User: The target is an SseB protein N-terminal domain-containing protein from an unclassified Leucobacter.

Target sequence: MSDHDIMERLIGEAKAGRLELPELAAEFLGLSVALPSSTDPSEAGVTPVFVDIEGVPFMVVAASTEALRKTAALAGFAVTKRAGDIVSGIAPGLGLLVHTVHDTISFAPEILDDLRAGTSA

Starting nanobody binder, numbered sequentially along the chain: QVQLQESGGGLVQPGGSLRLSCAASGSISGFLNMGWYRQPPGKQREWVATIYIFGHADYADSVKGRFAISRDNAKNTVYLQMNDLKPEDTAVYYCNAEKNLRESWGQGTQVTVSS

Folding the sequences together gives this model.
Amino acid sequence: MSDHDIMERLIGEAKAGRLELPELAAEFLGLSVALPSSTDPSEAGVTPVFVDIEGVPFMVVAASTEALRKTAALAGFAVTKRAGDIVSGIAPGLGLLVHTVHDTISFAPEILDDLRAGTSA
Amino acid sequence: QVQLQESGGGLVQPGGSLRLSCAASGSISGFLNMGWYRQPPGKQREWVATIYIFGHADYADSVKGRFAISRDNAKNTVYLQMNDLKPEDTAVYYCNAEKNLRESWGQGTQVTVSS
């Protein structure tokens, strides 16, 4: 089972009420994701894509390279990173928007703060 | 909880067009996924189209090129433009919206394409 398929299964479990959002976020940390970049990482480093959700900027990641199609108009490049490394490096006050081929979920800044503090669900 | 109400269904001849609307009781700007499903007579509900918060849209193969989904955040409404309708498009069409794991469903609108 790919990390993308794991992520889609986790989202499904959460929608069914069998997994709470903090628990889903903790499982997410162990996955590899694709981080879209509007610049070529080999030339100019990574320039992440952000979307605004109710006034809060959310950094966009895709659970697989296939899911990157959803952001193709916004970013032509991507790098693979561990989700845990992204969460460790993301600035306070930013959220994380994770999309799969079939689904999307957001982690608010408060959830990311809890994950960085080592609070487990 | 946002309430969703579909409208725009009806009886149409093959080759005709309909535009379905899904009006939400509140703001849709925070919804990550919005879409349409349909349930043909005697069959399981099937996915039709999804529009995502960043504007990308996906379609089932059976409707690609004929149907177009759009969202208007200012009007809190999602649309499904259905062109070149065929008898197999006959179904109850349901609107669906998702805000971070919380789903809302409309009650459905009947589309009948007479053969």

Advisor: All structures and binding outcomes here are computational predictions, and none has been measured.

User: Is the E98Y variant a poorer binder than the starting design?

Advisor: Yes, it is predicted to be poorer. The binder's E98, in CDR3, forms a salt bridge with target K15 while lying near the like-charged D103. Tyrosine gives no reliable pose, perhaps because it can pair with neither charge.

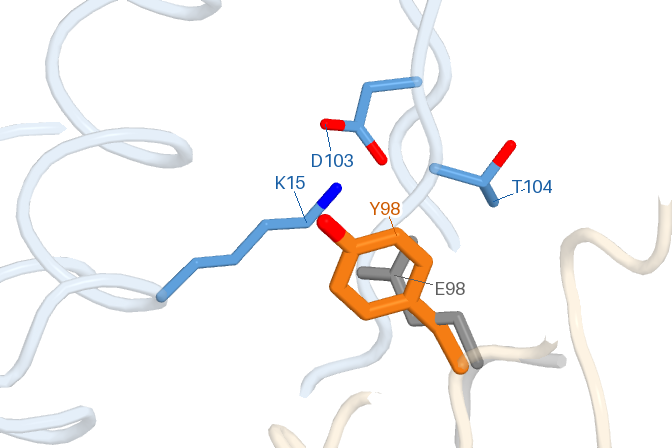
E98Y overlaid on the earlier pose near target K15, D103 and T104, with the old side chain gray, the new one orange and target residues blue. Dashes in these pictures mark polar contacts in a single prediction; a bond that most other predictions lack is treated as absent in the text.

User: Does Y52F, in CDR2, damage the interface?

Advisor: No, predicted binding holds. Both rings rest against target K70, so the hydroxyl seems dispensable at this stage. The starting design remains the running best.

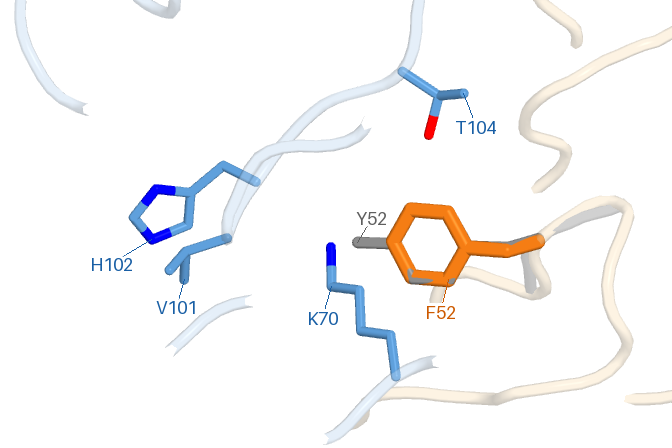
Y52F with target K70, V101, H102 and T104.

User: What is your best estimate: does E98R strengthen, weaken or preserve binding?

Advisor: It strengthens binding, by this estimate. Arginine forms a salt bridge with target D103 and a hydrogen bond to the T104 backbone, and the binder's N100 gains contact with target I105. These gains apparently outweigh having a like charge near target K15. E98R joins the running best.

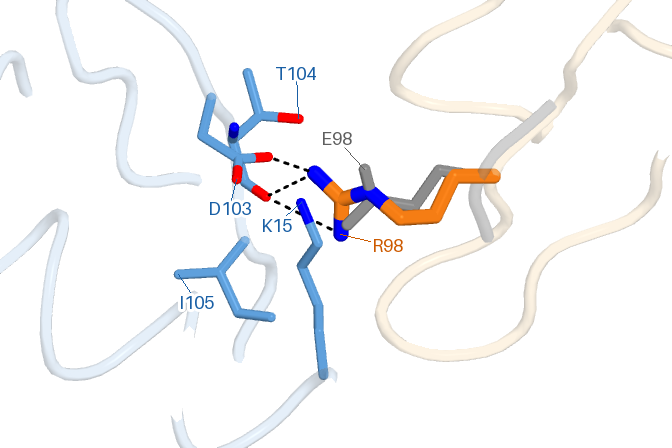
E98R with target K15, D103, T104 and I105.

User: Would N100L be worth keeping for binding purposes?

Advisor: No, predicted binding declines sharply. The binder's N100 lies against target I105 and S106 and hydrogen-bonds to S106, including its backbone. Leucine is similar in size but lacks the polar amide, which may be why no convincing complex emerges.

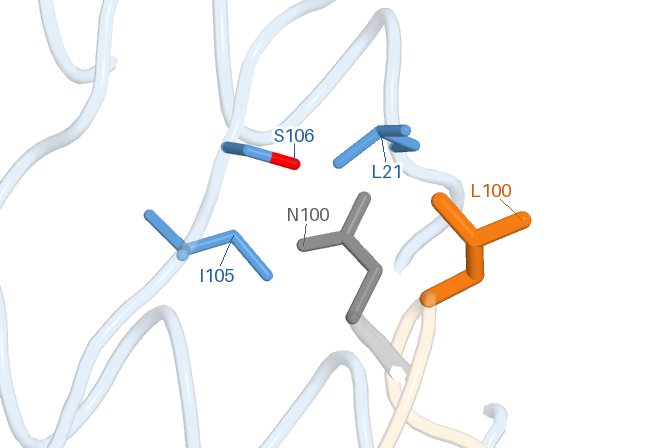
N100L overlaid on the earlier pose near target L21, I105 and S106.

User: Is the L101P variant a poorer binder than the running best?

Advisor: Yes, far poorer in the prediction, with no dependable pose. The binder's L101 nestles among target A14, K15, L21 and I105. Proline probably cannot reach across this largely nonpolar patch, and it also constrains the CDR3 backbone.

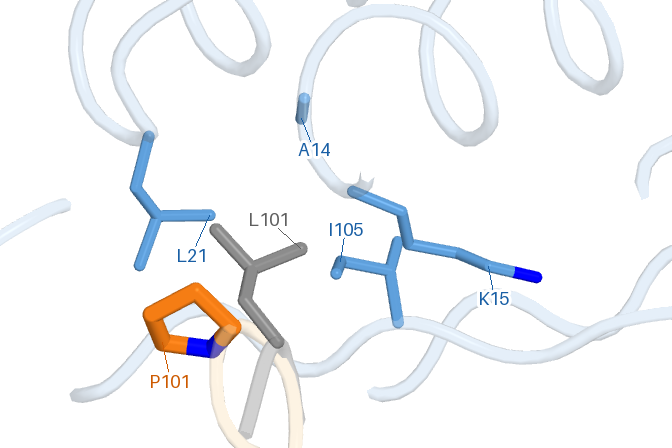
L101P overlaid on the earlier pose near target A14, K15, L21 and I105.

User: Can you tell me whether G30K, in CDR1, harms the interface?

Advisor: Yes, binding is expected to suffer badly. The binder's G30 only grazes target I53 and E54. Lysine might seem a good partner for E54, yet the variant cannot be placed with confidence. There may be too little room for a long side chain.

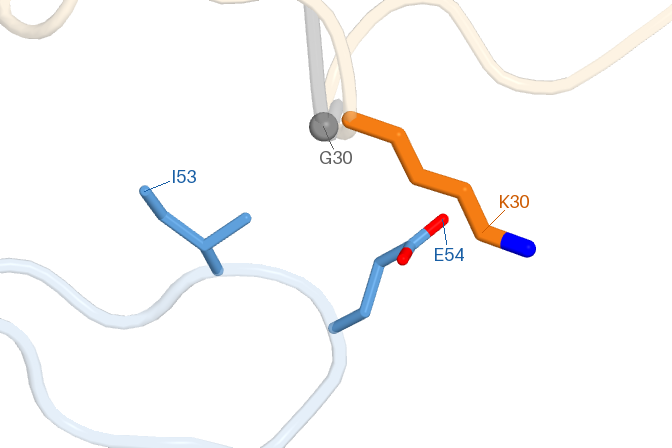
G30K overlaid on the earlier pose near target I53 and E54.

User: Would you estimate that Y52K strengthens, weakens or preserves binding?

Advisor: It weakens binding greatly, by this estimate, leaving no credible pose. In the running best, Y52 merely brushes target H102 and T104, so contacts hardly explain the loss. Since phenylalanine was tolerated, the aromatic ring may be what matters.

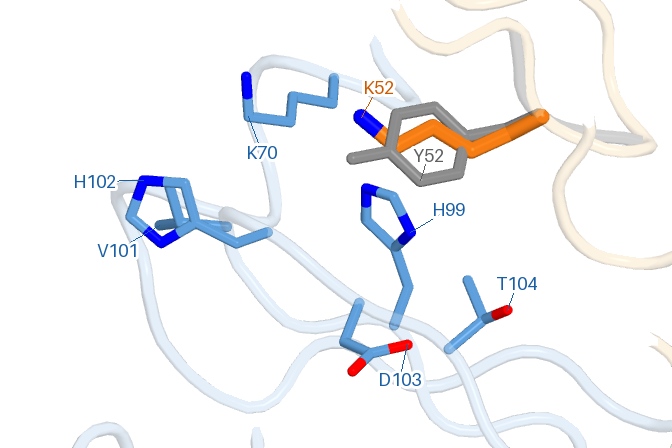
Y52K overlaid on the earlier pose near target K70, H99, H102 and T104.

User: If F54M were adopted, would it be worth keeping?

Advisor: Yes, predicted binding improves. The binder's F54, in CDR2, occupies a mostly hydrophobic pocket of target V51, V60, T71, L74 and L97. Methionine keeps V51, V60 and L97 and trades the others for A73 and H99, while the binder's Y52 settles against target H102. A nonpolar chain may fit here more easily than a broad ring. F54M is carried forward.

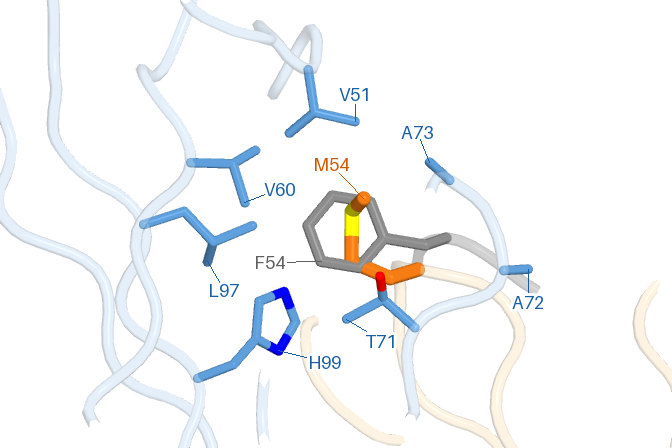
F54M with target V51, V60, A73, L97 and H99.

User: Does N33A, in CDR1, make a poorer binder than the running best?

Advisor: No, it is predicted to make a better one. By now the binder's N33 has only glancing contact with target D103 and T104, and alanine has no lasting contact. The binder's M54 exchanges target A73 for L74, and its Y52 leaves target H102. These shifts do not clearly explain the gain. N33A enters the running best.

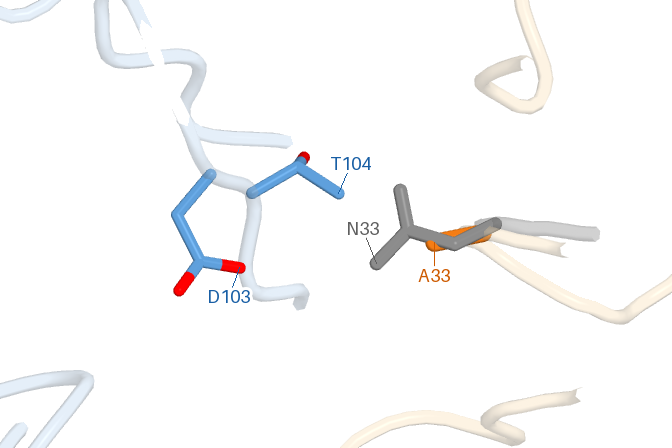
N33A with target D103 and T104.

User: Would R98L damage the interface?

Advisor: Yes, modelled binding suffers severely, and the pose becomes uncertain. Leucine gives up arginine's salt bridge with target D103 and hydrogen bond to the T104 backbone. Together with the tyrosine result, this suggests that position 98 needs a charge to pair with target K15 or D103.

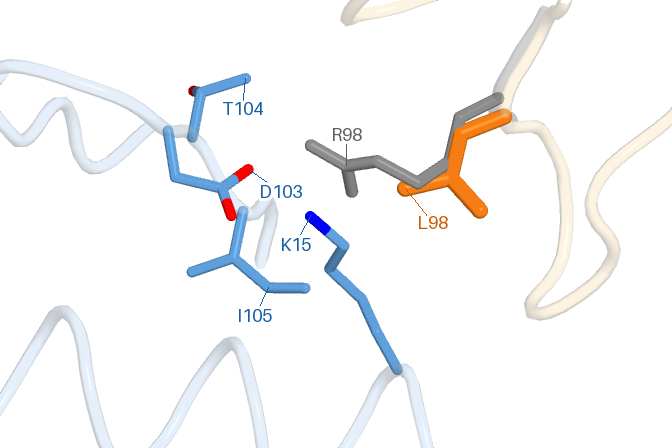
R98L overlaid on the earlier pose near target K15, D103, T104 and I105.

User: Do Y52D and L101F together strengthen, weaken or preserve binding?

Advisor: They weaken it drastically, by this estimate, with no trustworthy pose. The binder's Y52 currently hydrogen-bonds to the target's H102 backbone and leans on D103 and T104, so aspartate might be repelled by D103. Phenylalanine might crowd leucine's site among target A14, K15, L21 and I105. This step cannot separate the two effects.

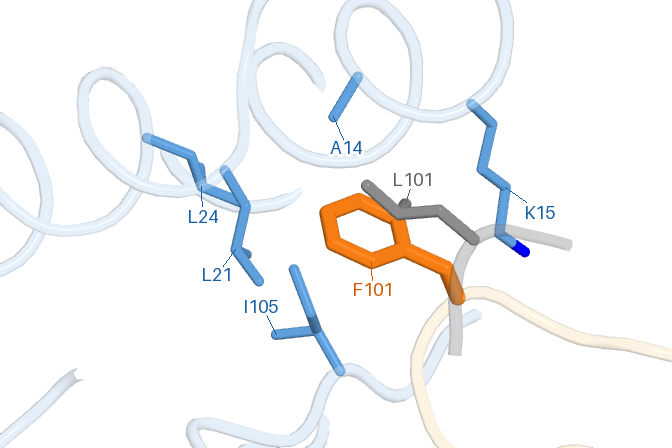
L101F with target A14, K15, L21, L24 and I105.

User: Is H56L, in CDR2, worth adopting?

Advisor: No, computed binding declines. Leucine touches target K70 just as histidine does, but the binder's Y52 loses contact with target D103, and its D58 loses a hydrogen bond to target H102. The cost may come from disturbing these neighbors.

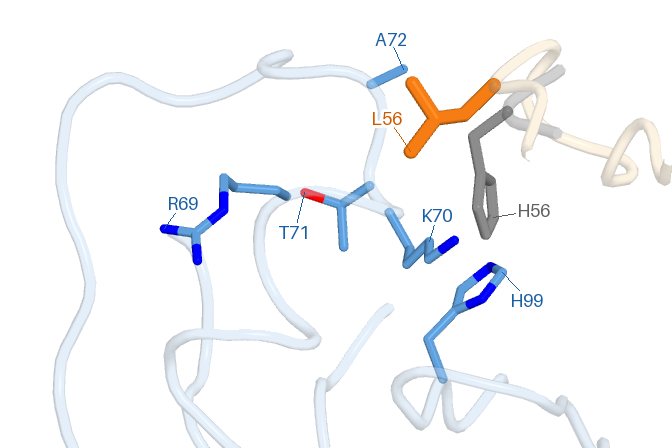
H56L with target R69, K70, T71 and H99.

User: Is the variant with M54L and H56A a poorer binder than the running best?

Advisor: No, it is predicted to be better. L54 retains target V51, L74 and L97, adds V60 and T71, and gives up H99. A56 still reaches target K70, and the binder's Y52 swaps target T104 for H99. Branched leucine may fill the pocket more snugly, though neither mutation can be credited alone. Both join the running best.

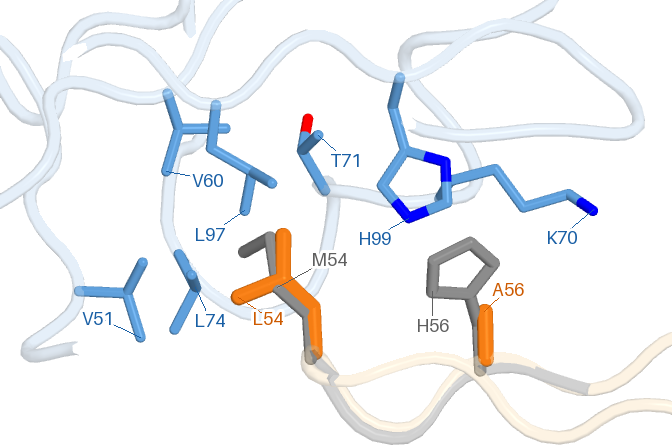
M54L and H56A with target V51, V60, K70, T71, L74 and L97.

User: Do Y52N and L54R together hurt the interface?

Advisor: Yes, predicted binding suffers heavily. N52 loses tyrosine's contacts with target H102 and D103 and only skims T71 and H99. R54 abandons the hydrophobic pocket, touching target A73 and hydrogen-bonding to the T71 and A72 backbone. The pose shifts, separating binder L32 from target S106 and binder I53 from target L97. Burying a charge is probably unfavorable, but either mutation could be responsible.

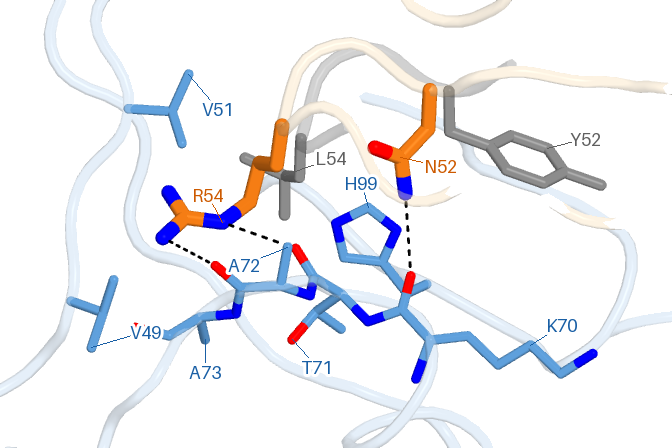
Y52N and L54R with target V51, T71, A72, A73 and H99.

User: What is your estimate for G30S with K99L: stronger, weaker or preserved binding?

Advisor: Preserved, by this estimate. In CDR3, the binder's K99 has a salt bridge with target E54, which leucine reduces to simple contact. S30 meets target I53 and hydrogen-bonds to the E54 backbone, possibly compensating. The running best is unchanged.

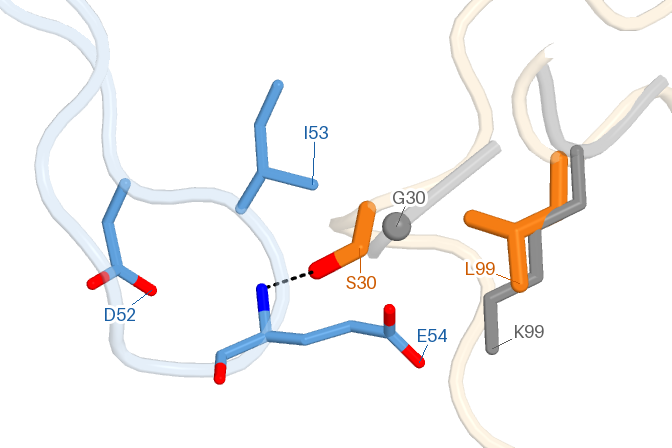
G30S and K99L with target D52, I53 and E54.

User: Would K99L alone be worth keeping?

Advisor: No, predicted binding declines. The salt bridge with target E54 disappears, and leucine finds no stable contact. This suggests that the charge pair is useful and that serine was offsetting its loss.

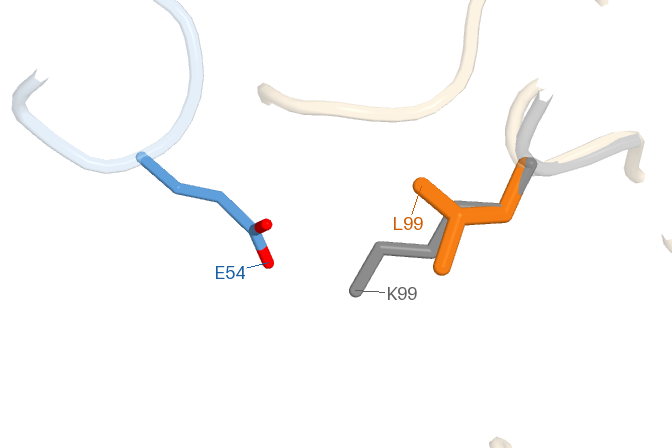
K99L with target E54.

User: Does G30S alone give a poorer binder than the running best?

Advisor: No, the two are predicted to be equivalent. Serine sits against target E54, without the hydrogen bond it makes in the double variant. A small side chain seems to fit but adds little, so G30 stays.

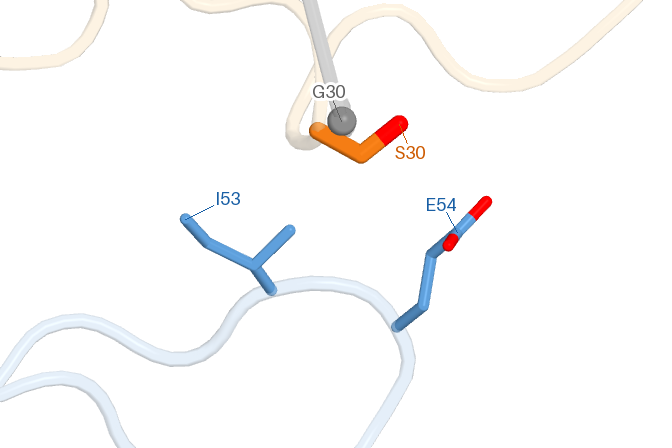
G30S with target I53 and E54.

User: Can you tell me whether L54P damages the interface?

Advisor: Yes, binding is expected to suffer greatly, and no reliable complex is found. Leucine reaches target V51, V60, T71, L74 and L97. Proline probably leaves much of that pocket empty and may distort CDR2.

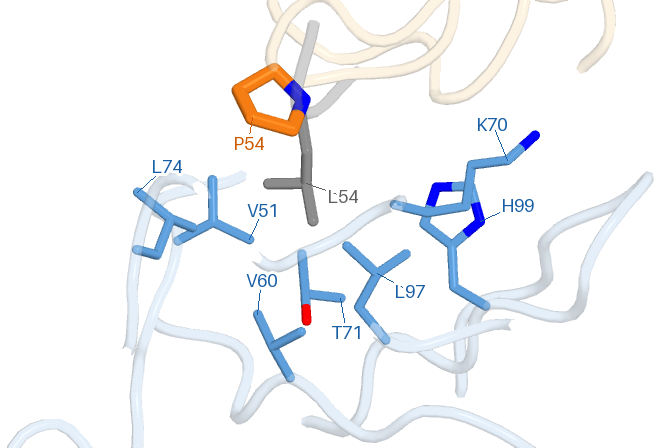
L54P overlaid on the earlier pose near target V51, V60, T71, L74 and L97.

User: Which design is best overall?

Advisor: The one carrying N33A, F54L, H56A and E98R. It is predicted to bind far better than the start, with a confidently modelled interface.

Final sequence: QVQLQESGGGLVQPGGSLRLSCAASGSISGFLAMGWYRQPPGKQREWVATIYILGAADYADSVKGRFAISRDNAKNTVYLQMNDLKPEDTAVYYCNARKNLRESWGQGTQVTVSS

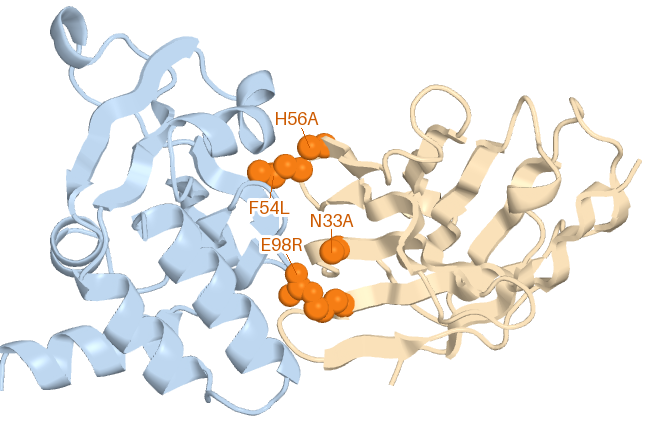
The whole final complex, with the target pale blue, the binder pale orange and side chains that differ from the start as orange spheres.

User: What does this target want from a binder?

Advisor: The predictions favor two nonpolar anchors: leucine at binder position 54, in the pocket around target V51, V60, L74 and L97, and leucine at 101, against target A14, L21 and I105. Binder L32 and I53 add packing around target L97, though neither was varied.

Around these anchors, they favor matched polar partners: binder R98 for target D103 and the T104 backbone, K99 for target E54, and N100 for target S106. Binder D58, also unvaried, pairs with target K70. Position 52 appears to need an aromatic ring, with tyrosine lying along target H99, H102 and D103. Small residues suit binder positions 30 and 33, and alanine works at 56 alongside L54.

The predictions argue against proline at either anchor, lysine at 30 or 52, leucine at 56, uncharged replacements at 98, and trading the polar contacts of 99 or 100 for leucine. Arginine at 54, phenylalanine at 101 and small polar residues at 52 also look risky, though they appear only in paired mutations.